The target is the bacterial cell wall hydrolase CwlJ.

Target sequence: MYRGEKMSRIAYNQREVDLLARLIRAEAVGEGDEGMLLVGNVVVNRVAAQCDVFRDVTSITEAIYQKNAFAGVESPLFQGPANTKEKELAQKTIEYYRRSPATYALWFKNPGTNVVCPEKFYGYLAGRFKSHCFYDPGEELRCDF

Starting antibody Fv, with heavy (HC) and light (LC) chains each numbered sequentially: VH: QVQLVQSGAEVKKPGSSVKVSCKASGGDIRYFKVSWVRQAPGQGLEWMGWIKPNVGKTNYAQKFQGRVIITADESSNTAYMELNSLKSEDTAVYYCAKLSPSIIVIGDEVIEVQGGIWGQGTMVTVSS VL: DIVLTQTPLSLPVSLGDQASISCRSSQSLLDIFGDNYLHWYLQKPGQSPKLLIYKASNRASGVPDRFSGSGSGTDFTLKISRVEAEDLGVYFCSQDPGLKATTFGAGTKLELK

Co-folded model of the target and the binder:
Amino acid sequence: MYRGEKMSRIAYNQREVDLLARLIRAEAVGEGDEGMLLVGNVVVNRVAAQCDVFRDVTSITEAIYQKNAFAGVESPLFQGPANTKEKELAQKTIEYYRRSPATYALWFKNPGTNVVCPEKFYGYLAGRFKSHCFYDPGEELRCDF
Amino acid sequence: QVQLVQSGAEVKKPGSSVKVSCKASGGDIRYFKVSWVRQAPGQGLEWMGWIKPNVGKTNYAQKFQGRVIITADESSNTAYMELNSLKSEDTAVYYCAKLSPSIIVIGDEVIEVQGGIWGQGTMVTVSS
Amino acid sequence: DIVLTQTPLSLPVSLGDQASISCRSSQSLLDIFGDNYLHWYLQKPGQSPKLLIYKASNRASGVPDRFSGSGSGTDFTLKISRVEAEDLGVYFCSQDPGLKATTFGAGTKLELK
């Protein structure tokens, strides 16, 4: 649908903008707009990564609904259409938003504000934003995004 | 629900090229990894390459690097495999396949699509 | 590239027999989420391959429960508890990585004695 827009990282459609907006709301609304953008970064990165761990992920829809990928899909906050601001944030992550600590991150976890980020998760600690710890893939996964 | 329908059999001379089409239905090809696999008579399956149209990437088996071109046309929902400089050893049935599972959206419904969907195959005969 | 080695290459059976086919991978197919990216196909004469088992142990839609897959890492097994005539053909294992080549085993022909 919007694959032809020269500014987007990946192909997407308007339903996927709504889906991504709902997911970043579910995962990070308590982290503010920037927290939501960083989580959106991770979702888009999984589509773009082209590595074995995400070999079956070729769309935002697949990234969001991949089994056990994001607890947020089961959250009440995922229900109902996204509002205009939430869609704007999702659109930015699809098109160009790419920022530390999520620039290359494929995972995040929320261990709580008062808990130090573990150095390892499924990847290597890239950094923290508020309550979320972000993790980059190791070179052994050979991700190219 | 997802189906892959390929173009018909072809007979070619050595040194020529062939371009096989693979039309998808029941899903948007932009979101599929479309793989090409061939099978010579009486032989096993040989992977040639794939295309991921969504991210604009291709990957070719080393054996075919420089001879194969895999493309996709989203307006016709069709993938193509072109094999150049044909030799008699290229005589085979050529398959397109969606080997990976995926998720598609039809209207308001989210539908899981199992992988392992193959086209019917295209016999390409290279006679010397 | 990952090499898949199937044994046996030919498996003669009588109808009703139990059949077992092995696939060994040159590298582990287990990902960090615990999924083994090894699949099994059956190709009957004149037909395209049909998926039987995906991710080592999951039966594809419409596949009878007499087919089962097991194994992890580098060693995988396909079992048929009671062979029927429609099960005859060539069985392939395959692996489908994200960036590297997709590869197939050489095949195991299941045929009547």
């Amino acid at each position: 649908m919007y694959r032809g827009e020269k500014m987007s990282r990946i192909a997407y459609n308007q339903r996927e903008v709504d889906l991504l907006a709902r997911l970043i709301r579910a995962e990070a609304v308590g982290e503010g707009d920037e927290g939501m953008l960083l989580v959106g970064n991770v979702v888009v990165n999984r589509v773009a990564a082209q590595c074995d761990v995400f070999r079956d992920v070729t769309s935002i829809t697949e990234a969001i609904y991949q089994k056990n990928a994001f607890a947020g899909v089961e959250s009440p906050l995922f229900q109902g259409p996204a509002n205009t601001k939430e869609k704007e944030l999702a659109q930015k992550t699809i098109e160009y938003y790419r920022r530390s600590p999520a620039t290359y991150a494929l995972w995040f976890k929320n261990p709580g504000t008062n808990v130090v980020c573990p150095e390892k998760f499924y990847g290597y600690l890239a950094g923290r934003f508020k309550s979320h710890c972000f993790y980059d893939p190791g070179e052994e996964l050979r991700c190219d995004f | 629900q997802v189906q892959l329908v390929q173009s018909g059999a072809e007979v070619k001379k050595p040194g020529s090229s062939v371009k096989v089409s693979c039309k998808a239905s029941g899903g948007d090809i932009r979101y599929f990894k479309v793989s090409w696999v061939r099978q010579a008579p009486g032989q096993g399956l040989e992977w040639m390459g794939w295309i991921k149209p969504n991210v604009g990437k291709t990957n070719y088996a080393q054996k075919f690097q420089g001879r194969v071109i895999i493309t996709a046309d989203e307006s016709s929902n069709t993938a193509y495999m072109e094999l150049n400089s044909l030799k008699s050893e290229d005589t085979a049935v050529y398959y397109c396949a969606k080997l990976s599972p995926s998720i598609i959206v039809i209207g308001d419904e989210v539908i899981e699509v199992q992988g392992g969907i193959w086209g019917q195959g295209t016999m390409v005969t290279v006679s010397s | 590239d990952i090499v898949l080695t199937q044994t046996p290459l030919s498996l003669p059976v009588s109808l009703g027999d139990q059949a077992s086919i092995s696939c060994r991978s040159s590298q582990s197919l287990l990902d960090i989420f615990g999924d083994n990216y090894l699949h099994w196909y059956l190709q009957k004469p004149g037909q395209s391959p049909k998926l039987l088992i995906y991710k080592a142990s999951n039966r594809a839609s419409g596949v009878p429960d007499r087919f089962s897959g097991s194994g992890s890492g580098t060693d995988f097994t396909l079992k048929i508890s009671r062979v029927e005539a429609e099960d005859l053909g060539v069985y392939f294992c395959s692996q489908d990585p994200g960036l590297k080549a997709t590869t197939f085993g050489a095949g195991t022909k299941l045929e009547l004695k």

All structures and effects described here are predicted, and none rests on measured binding.

The first mutant combines LC Phe33→Glu and LC Pro97→Glu. LC Phe33 packs against target Val53, Phe54 and Tyr122, while LC Pro97 only grazes target Asp52 and Arg55. Compared with the starting design, the pair produces much looser predicted binding and is dropped. No reliable pose emerges, so new contacts cannot be assigned. Placing carboxylates beside a hydrophobic patch and near target Asp52 is plausibly costly.

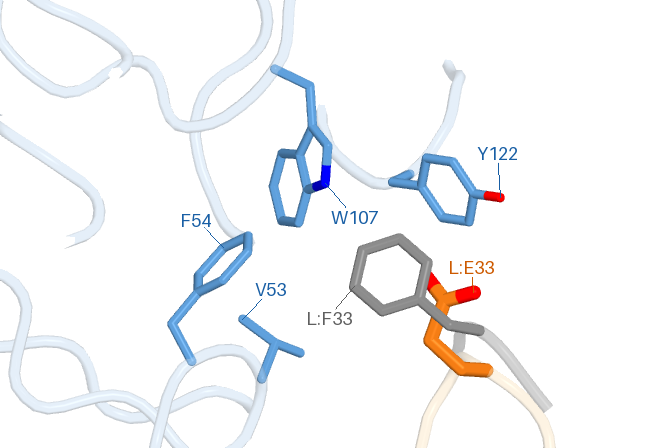
LC Phe33→Glu beside target Val53, Phe54, Trp107 and Tyr122, with the old side chain gray, the new one orange and target residues blue. These views use one predicted model apiece and draw its polar contacts as dashes; some don't hold up in repeat predictions, and the text doesn't count them.

HC Pro53→Ser and HC Ser102→Leu replace residues that brush target Arg3 and Glu62, respectively. With both, the binder is expected to bind much more tightly, and this mutant becomes the current lead. HC Ser53 makes no stable contact, whereas HC Leu102, in CDR-H3, packs against target Asp56, Val57, Glu62 and Gln66. Added burial probably outweighs the hydrogen bonds that neighboring residues lose to target Asp56 and Glu62, although neither mutation is tested alone.

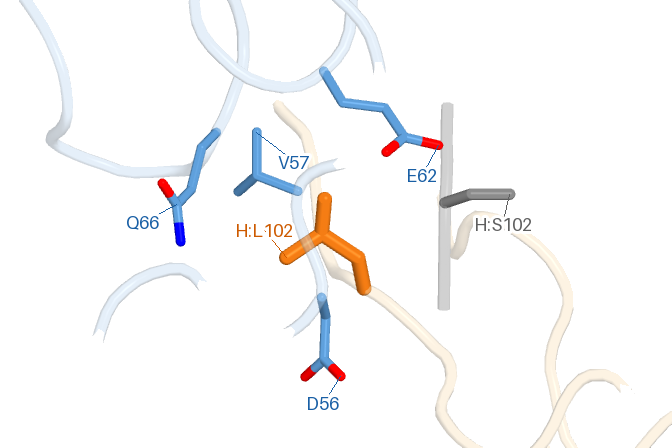
HC Ser102→Leu with target Asp56, Val57, Glu62 and Gln66, the old binder overlaid on the new pose.

HC Lys57→Tyr is paired with LC Gly98→Lys. HC Lys57 packs on target Gln50 and forms a salt bridge and a hydrogen bond with target Asp144; the LC Gly98 backbone hydrogen-bonds to target Asp52. Predicted binding is markedly worsened, and the current lead stands. HC Tyr57 retains only the Gln50 contact, LC Lys98 merely packs on Asp52, and LC Asp96 loses its backbone bond to target Arg55. A side chain replacing glycine may distort CDR-L3, but the lost salt bridge could also contribute.

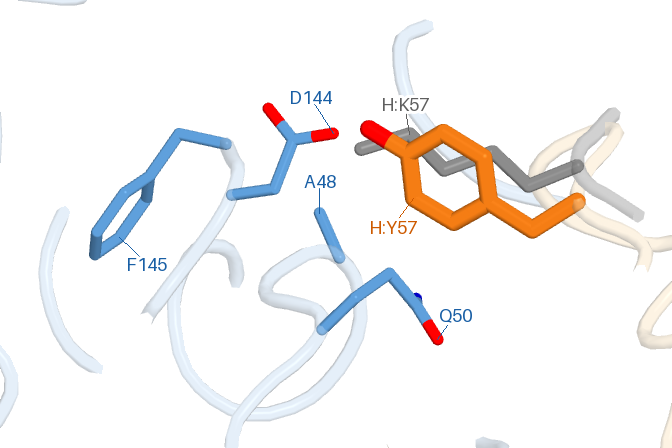
HC Lys57→Tyr with target Ala48, Gln50, Asp144 and Phe145.

LC Phe33→Tyr adds a hydroxyl to a CDR-L1 ring that, in the current lead, lies against target Val53, Trp107 and Tyr122. The mutation produces tighter predicted binding and is carried forward. LC Tyr33 packs on target Phe54 and Tyr122 and hydrogen-bonds to Trp107. Tyrosine may suit this patch because it offers the indole a polar partner while preserving nonpolar packing.

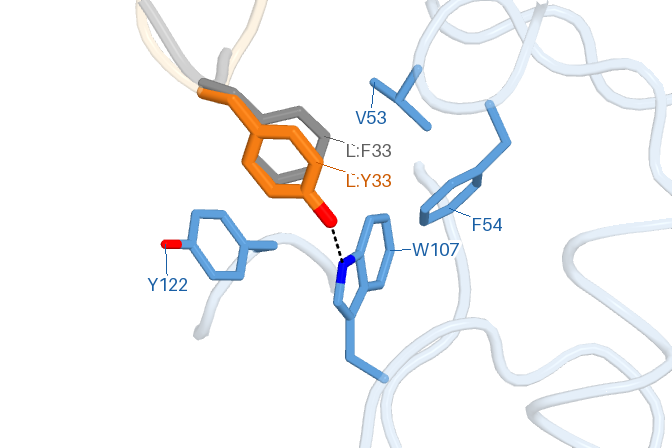
LC Phe33→Tyr with target Val53, Phe54, Trp107 and Tyr122.

HC Leu102→Ser and LC Tyr33→Phe revert the residues contacting target Asp56, Glu62 and Gln66, and target Phe54, Trp107 and Tyr122, respectively. This mutant is expected to bind far less tightly and is discarded. HC Ser102 scarcely reaches Glu62, LC Phe33 only skims target Val53, and HC Ile104 and Val105 lose their hold on target Tyr65 and Lys67. Reduced packing at both sites probably explains the decline.

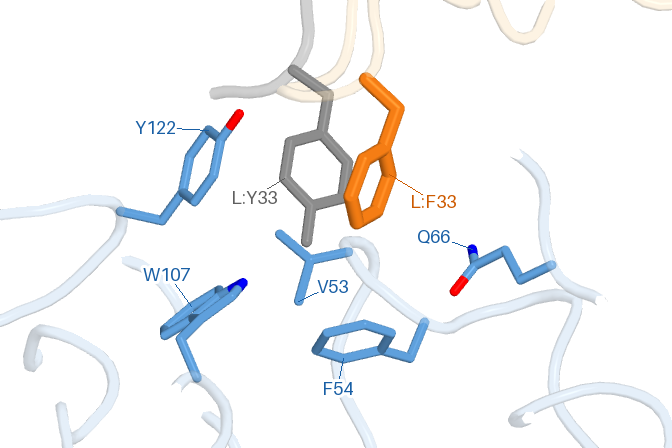
LC Tyr33→Phe with target Val53, Phe54, Gln66, Trp107 and Tyr122.

HC Ser53→Pro and HC Asn54→His alter CDR-H2. HC Ser53 has no lasting target contact, while HC Asn54 hydrogen-bonds to the backbone of target Ala11 and Thr58 and packs on the latter. Predicted binding is improved, making this the current lead. HC Pro53 also stays clear of the target. HC His54 keeps the Ala11 bond and Thr58 packing but now bonds to the backbone of target Val47. Nearby, HC Arg30 and Tyr31 gain hydrogen bonds to target Tyr12 and Glu16. This extended polar network may underlie the gain, though proline could help by stiffening the loop.

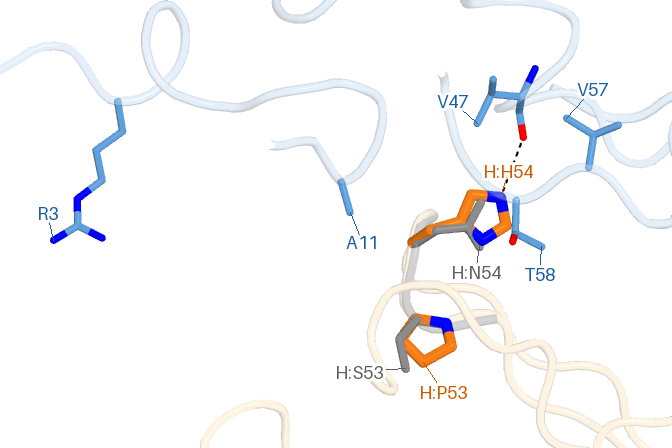
HC Asn54→His and HC Ser53→Pro with target Arg3, Ala11, Val47, Val57 and Thr58.

HC His54→Asn and LC Tyr33→Phe remove the groups that hydrogen-bond to target Val47 and Trp107. Relative to the current lead, they produce looser predicted binding and are not retained. HC Asn54 bonds to target Ala11 and Thr58, LC Phe33 packs across the hydrophobic patch, and HC Arg30 loses its bond to target Tyr12. Since HC Pro53 remains, proline alone seems unable to sustain the earlier gains.

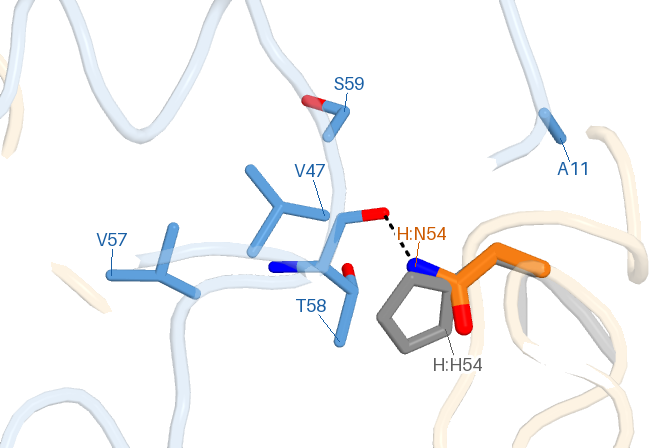
HC His54→Asn with target Ala11, Val47, Val57, Thr58 and Ser59.

LC Tyr33→Met replaces the ring that packs on target Val53 and Tyr122 and bonds to Trp107. The binder is expected to bind about as tightly, so the current lead is kept. LC Met33 packs against the same residues without the hydrogen bond, suggesting that a flexible nonpolar chain can compensate. HC Lys57 also loses its bond to target Asp144 at no apparent cost.

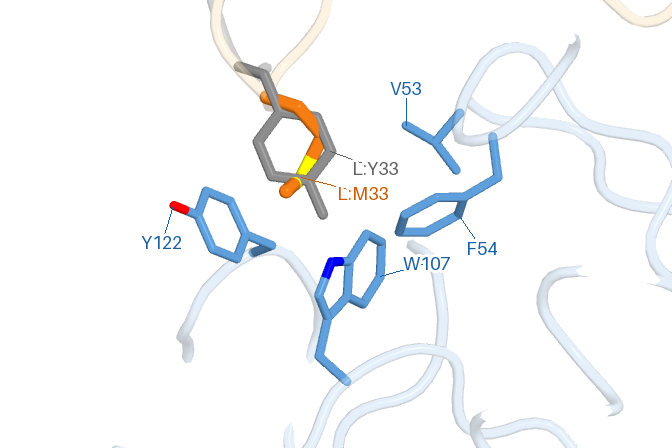
LC Tyr33→Met with target Val53, Phe54, Trp107 and Tyr122.

HC Ile103→Gln accompanies LC Tyr33→Val. HC Ile103 lies at the fringe of target Gln66 and Lys67, and LC Tyr33 contacts target Val53, Trp107 and Tyr122. Predicted binding is essentially steady, and neither mutation is adopted. HC Gln103 remains peripheral, while LC Val33 reaches only Tyr122. Neither the ring nor its hydrogen bond appears essential here; the contacts do not explain why reduced packing costs so little.

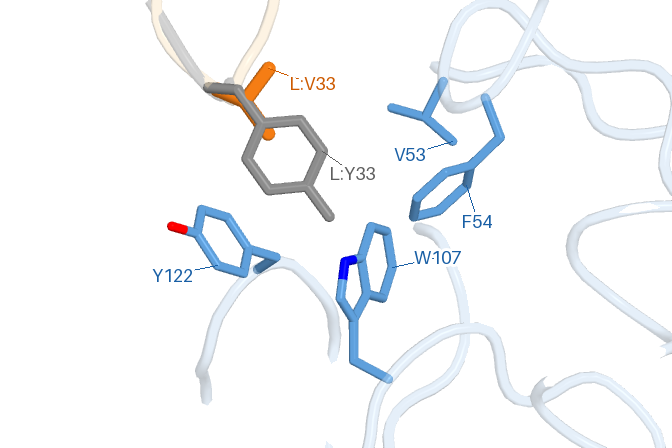
LC Tyr33→Val with target Val53, Phe54, Trp107 and Tyr122.

LC Leu99→Ile reshapes a CDR-L3 side chain resting on target Gln50 and Arg142. It produces roughly equivalent predicted binding, leaving the current lead in place. LC Ile99 keeps only the Gln50 contact, so packing on Arg142 probably contributes little.

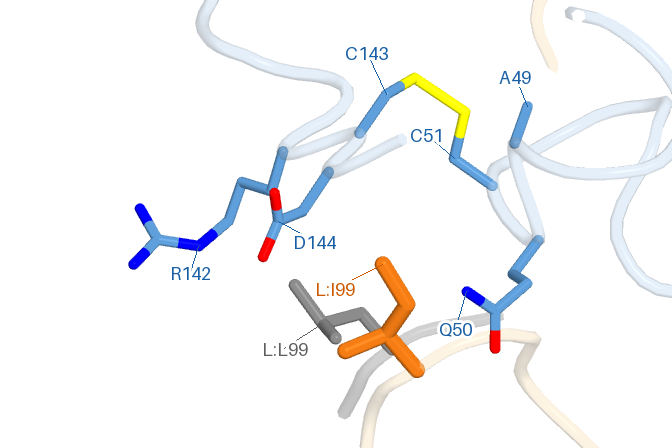
LC Leu99→Ile with target Gln50, Cys51, Arg142 and their neighbors.

LC Asp96→Trp is combined with LC Pro97→Lys. LC Asp96 bonds through its backbone to target Arg55 and sits near the like charge of target Asp56; LC Pro97 lightly touches target Asp52 and Arg55. The mutant is expected to bind less tightly and is set aside. LC Trp96 hydrogen-bonds to Asp56, and the LC Lys97 backbone takes over the Arg55 bond. However, HC Lys52, Lys57 and Leu102 lose contacts with target Gln50, Asp144 and Asp56, respectively. Added bulk or the loss of proline may shift the interface enough to outweigh the relief of charge repulsion.

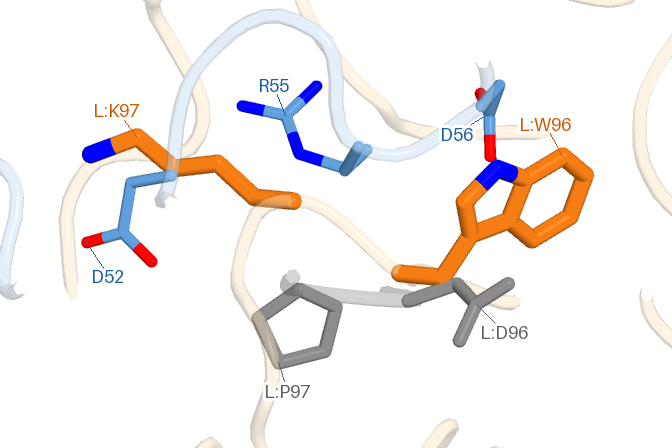
LC Asp96→Trp and LC Pro97→Lys with target Asp52, Arg55 and Asp56.

HC Val55→Tyr enlarges a CDR-H2 residue that packs on target Ala48. Predicted binding is worsened, and the valine stays. HC Tyr55 packs on target Arg9 and Ile10 and bonds to their backbone, but HC His54 gives up its bonds to target Ala11 and Val47 and its packing on Thr58, resting on Ile10 and Ala11 instead. The large ring apparently gains its contacts by displacing a more valuable neighbor.

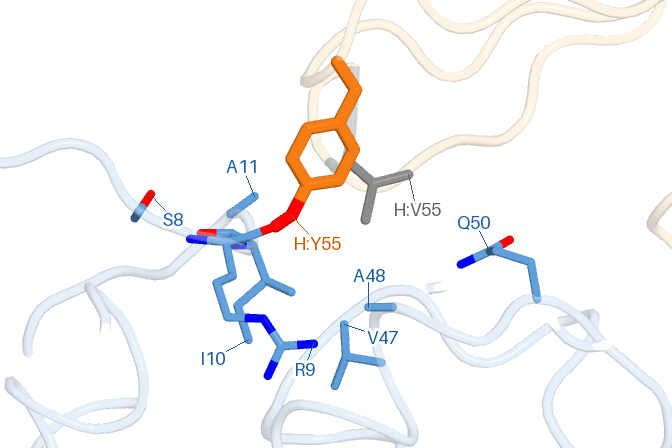
HC Val55→Tyr with target Arg9, Ile10, Ala11, Val47, Ala48 and their neighbors.

HC Ile103→Leu changes a residue in only marginal contact with target Gln66 and Lys67. Against the current lead, it produces comparable predicted binding and is not taken forward. HC Leu103 is equally peripheral, which likely explains the tolerance of both leucine and glutamine here.

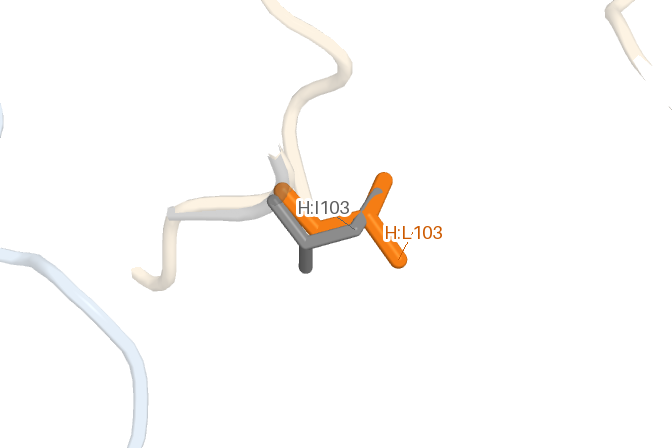
HC Ile103→Leu, with no target residue close enough to be drawn.

HC Ile104→Tyr and LC Tyr37→Lys replace residues packing on target Tyr65 and Arg55, respectively. The binder is expected to bind about as tightly, and the current lead is unchanged. HC Tyr104 only grazes target Thr61, LC Lys37 still packs on Arg55, and HC Leu102 loses its packing. New contacts from HC Tyr31 to target Tyr12 and from HC His54 to target Gln50 may offset these losses.

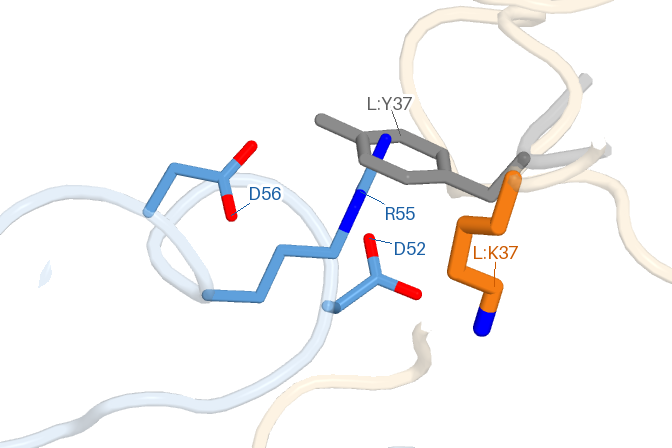
LC Tyr37→Lys with target Asp52, Arg55 and Asp56.

LC Asp96→Glu and LC Leu99→Tyr modify CDR-L3, where the aspartate bonds to target Arg55 through its backbone and the leucine packs on target Gln50 and Arg142. Predicted binding holds about steady, and the pair is not adopted. LC Glu96 preserves the backbone bond and remains near target Asp56, while LC Tyr99 packs on target Asp52 and Arg142. A preserved bond and an exchange of packing partners plausibly leave little net change.

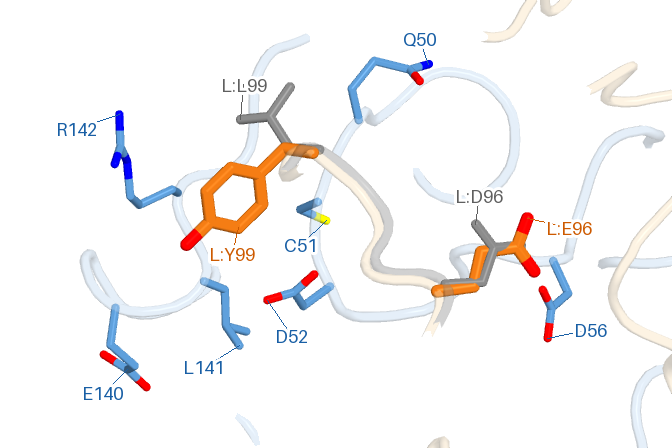
LC Leu99→Tyr and LC Asp96→Glu with target Gln50, Asp52, Asp56, Arg142 and their neighbors.

The best design overall carries HC Asn54→His, HC Ser102→Leu and LC Phe33→Tyr. It has a confidently modelled interface and is predicted to bind far more tightly than the starting design.

Final sequence: VH: QVQLVQSGAEVKKPGSSVKVSCKASGGDIRYFKVSWVRQAPGQGLEWMGWIKPHVGKTNYAQKFQGRVIITADESSNTAYMELNSLKSEDTAVYYCAKLSPLIIVIGDEVIEVQGGIWGQGTMVTVSS VL: DIVLTQTPLSLPVSLGDQASISCRSSQSLLDIYGDNYLHWYLQKPGQSPKLLIYKASNRASGVPDRFSGSGSGTDFTLKISRVEAEDLGVYFCSQDPGLKATTFGAGTKLELK

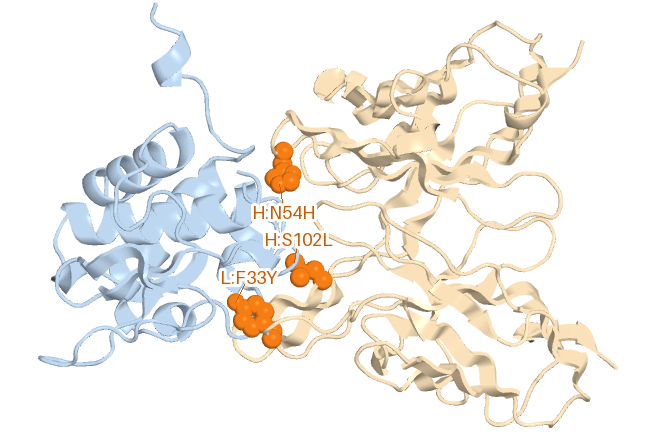
The final complex, with the target pale blue, the binder pale orange and side chains differing from the start shown as orange spheres.

Against CwlJ, the predictions favor leucine over serine at HC 102, facing target Asp56, Val57 and Glu62, although its benefit is never isolated and its contacts can be traded for others. They favor histidine at HC 54, bonding to the backbone of target Ala11 and Val47, with compact HC Val55 beside it and HC Arg30 and Tyr31 bonding to target Tyr12 and Glu16. At LC 33, facing target Val53, Trp107 and Tyr122, tyrosine is preferred to phenylalanine, but methionine and apparently valine also serve. The backbone of LC Asp96 and Gly98 engages target Arg55 and Asp52, while HC 103 and LC 99 accept varied side chains.

The predictions disfavor tyrosine at HC 55. They also disfavor three pairs whose members are not separated: glutamates at LC 33 and 97, HC Tyr57 with LC Lys98, and LC Trp96 with LC Lys97. Each places a new charge at LC 97 or 98, which argues for retaining proline and glycine there.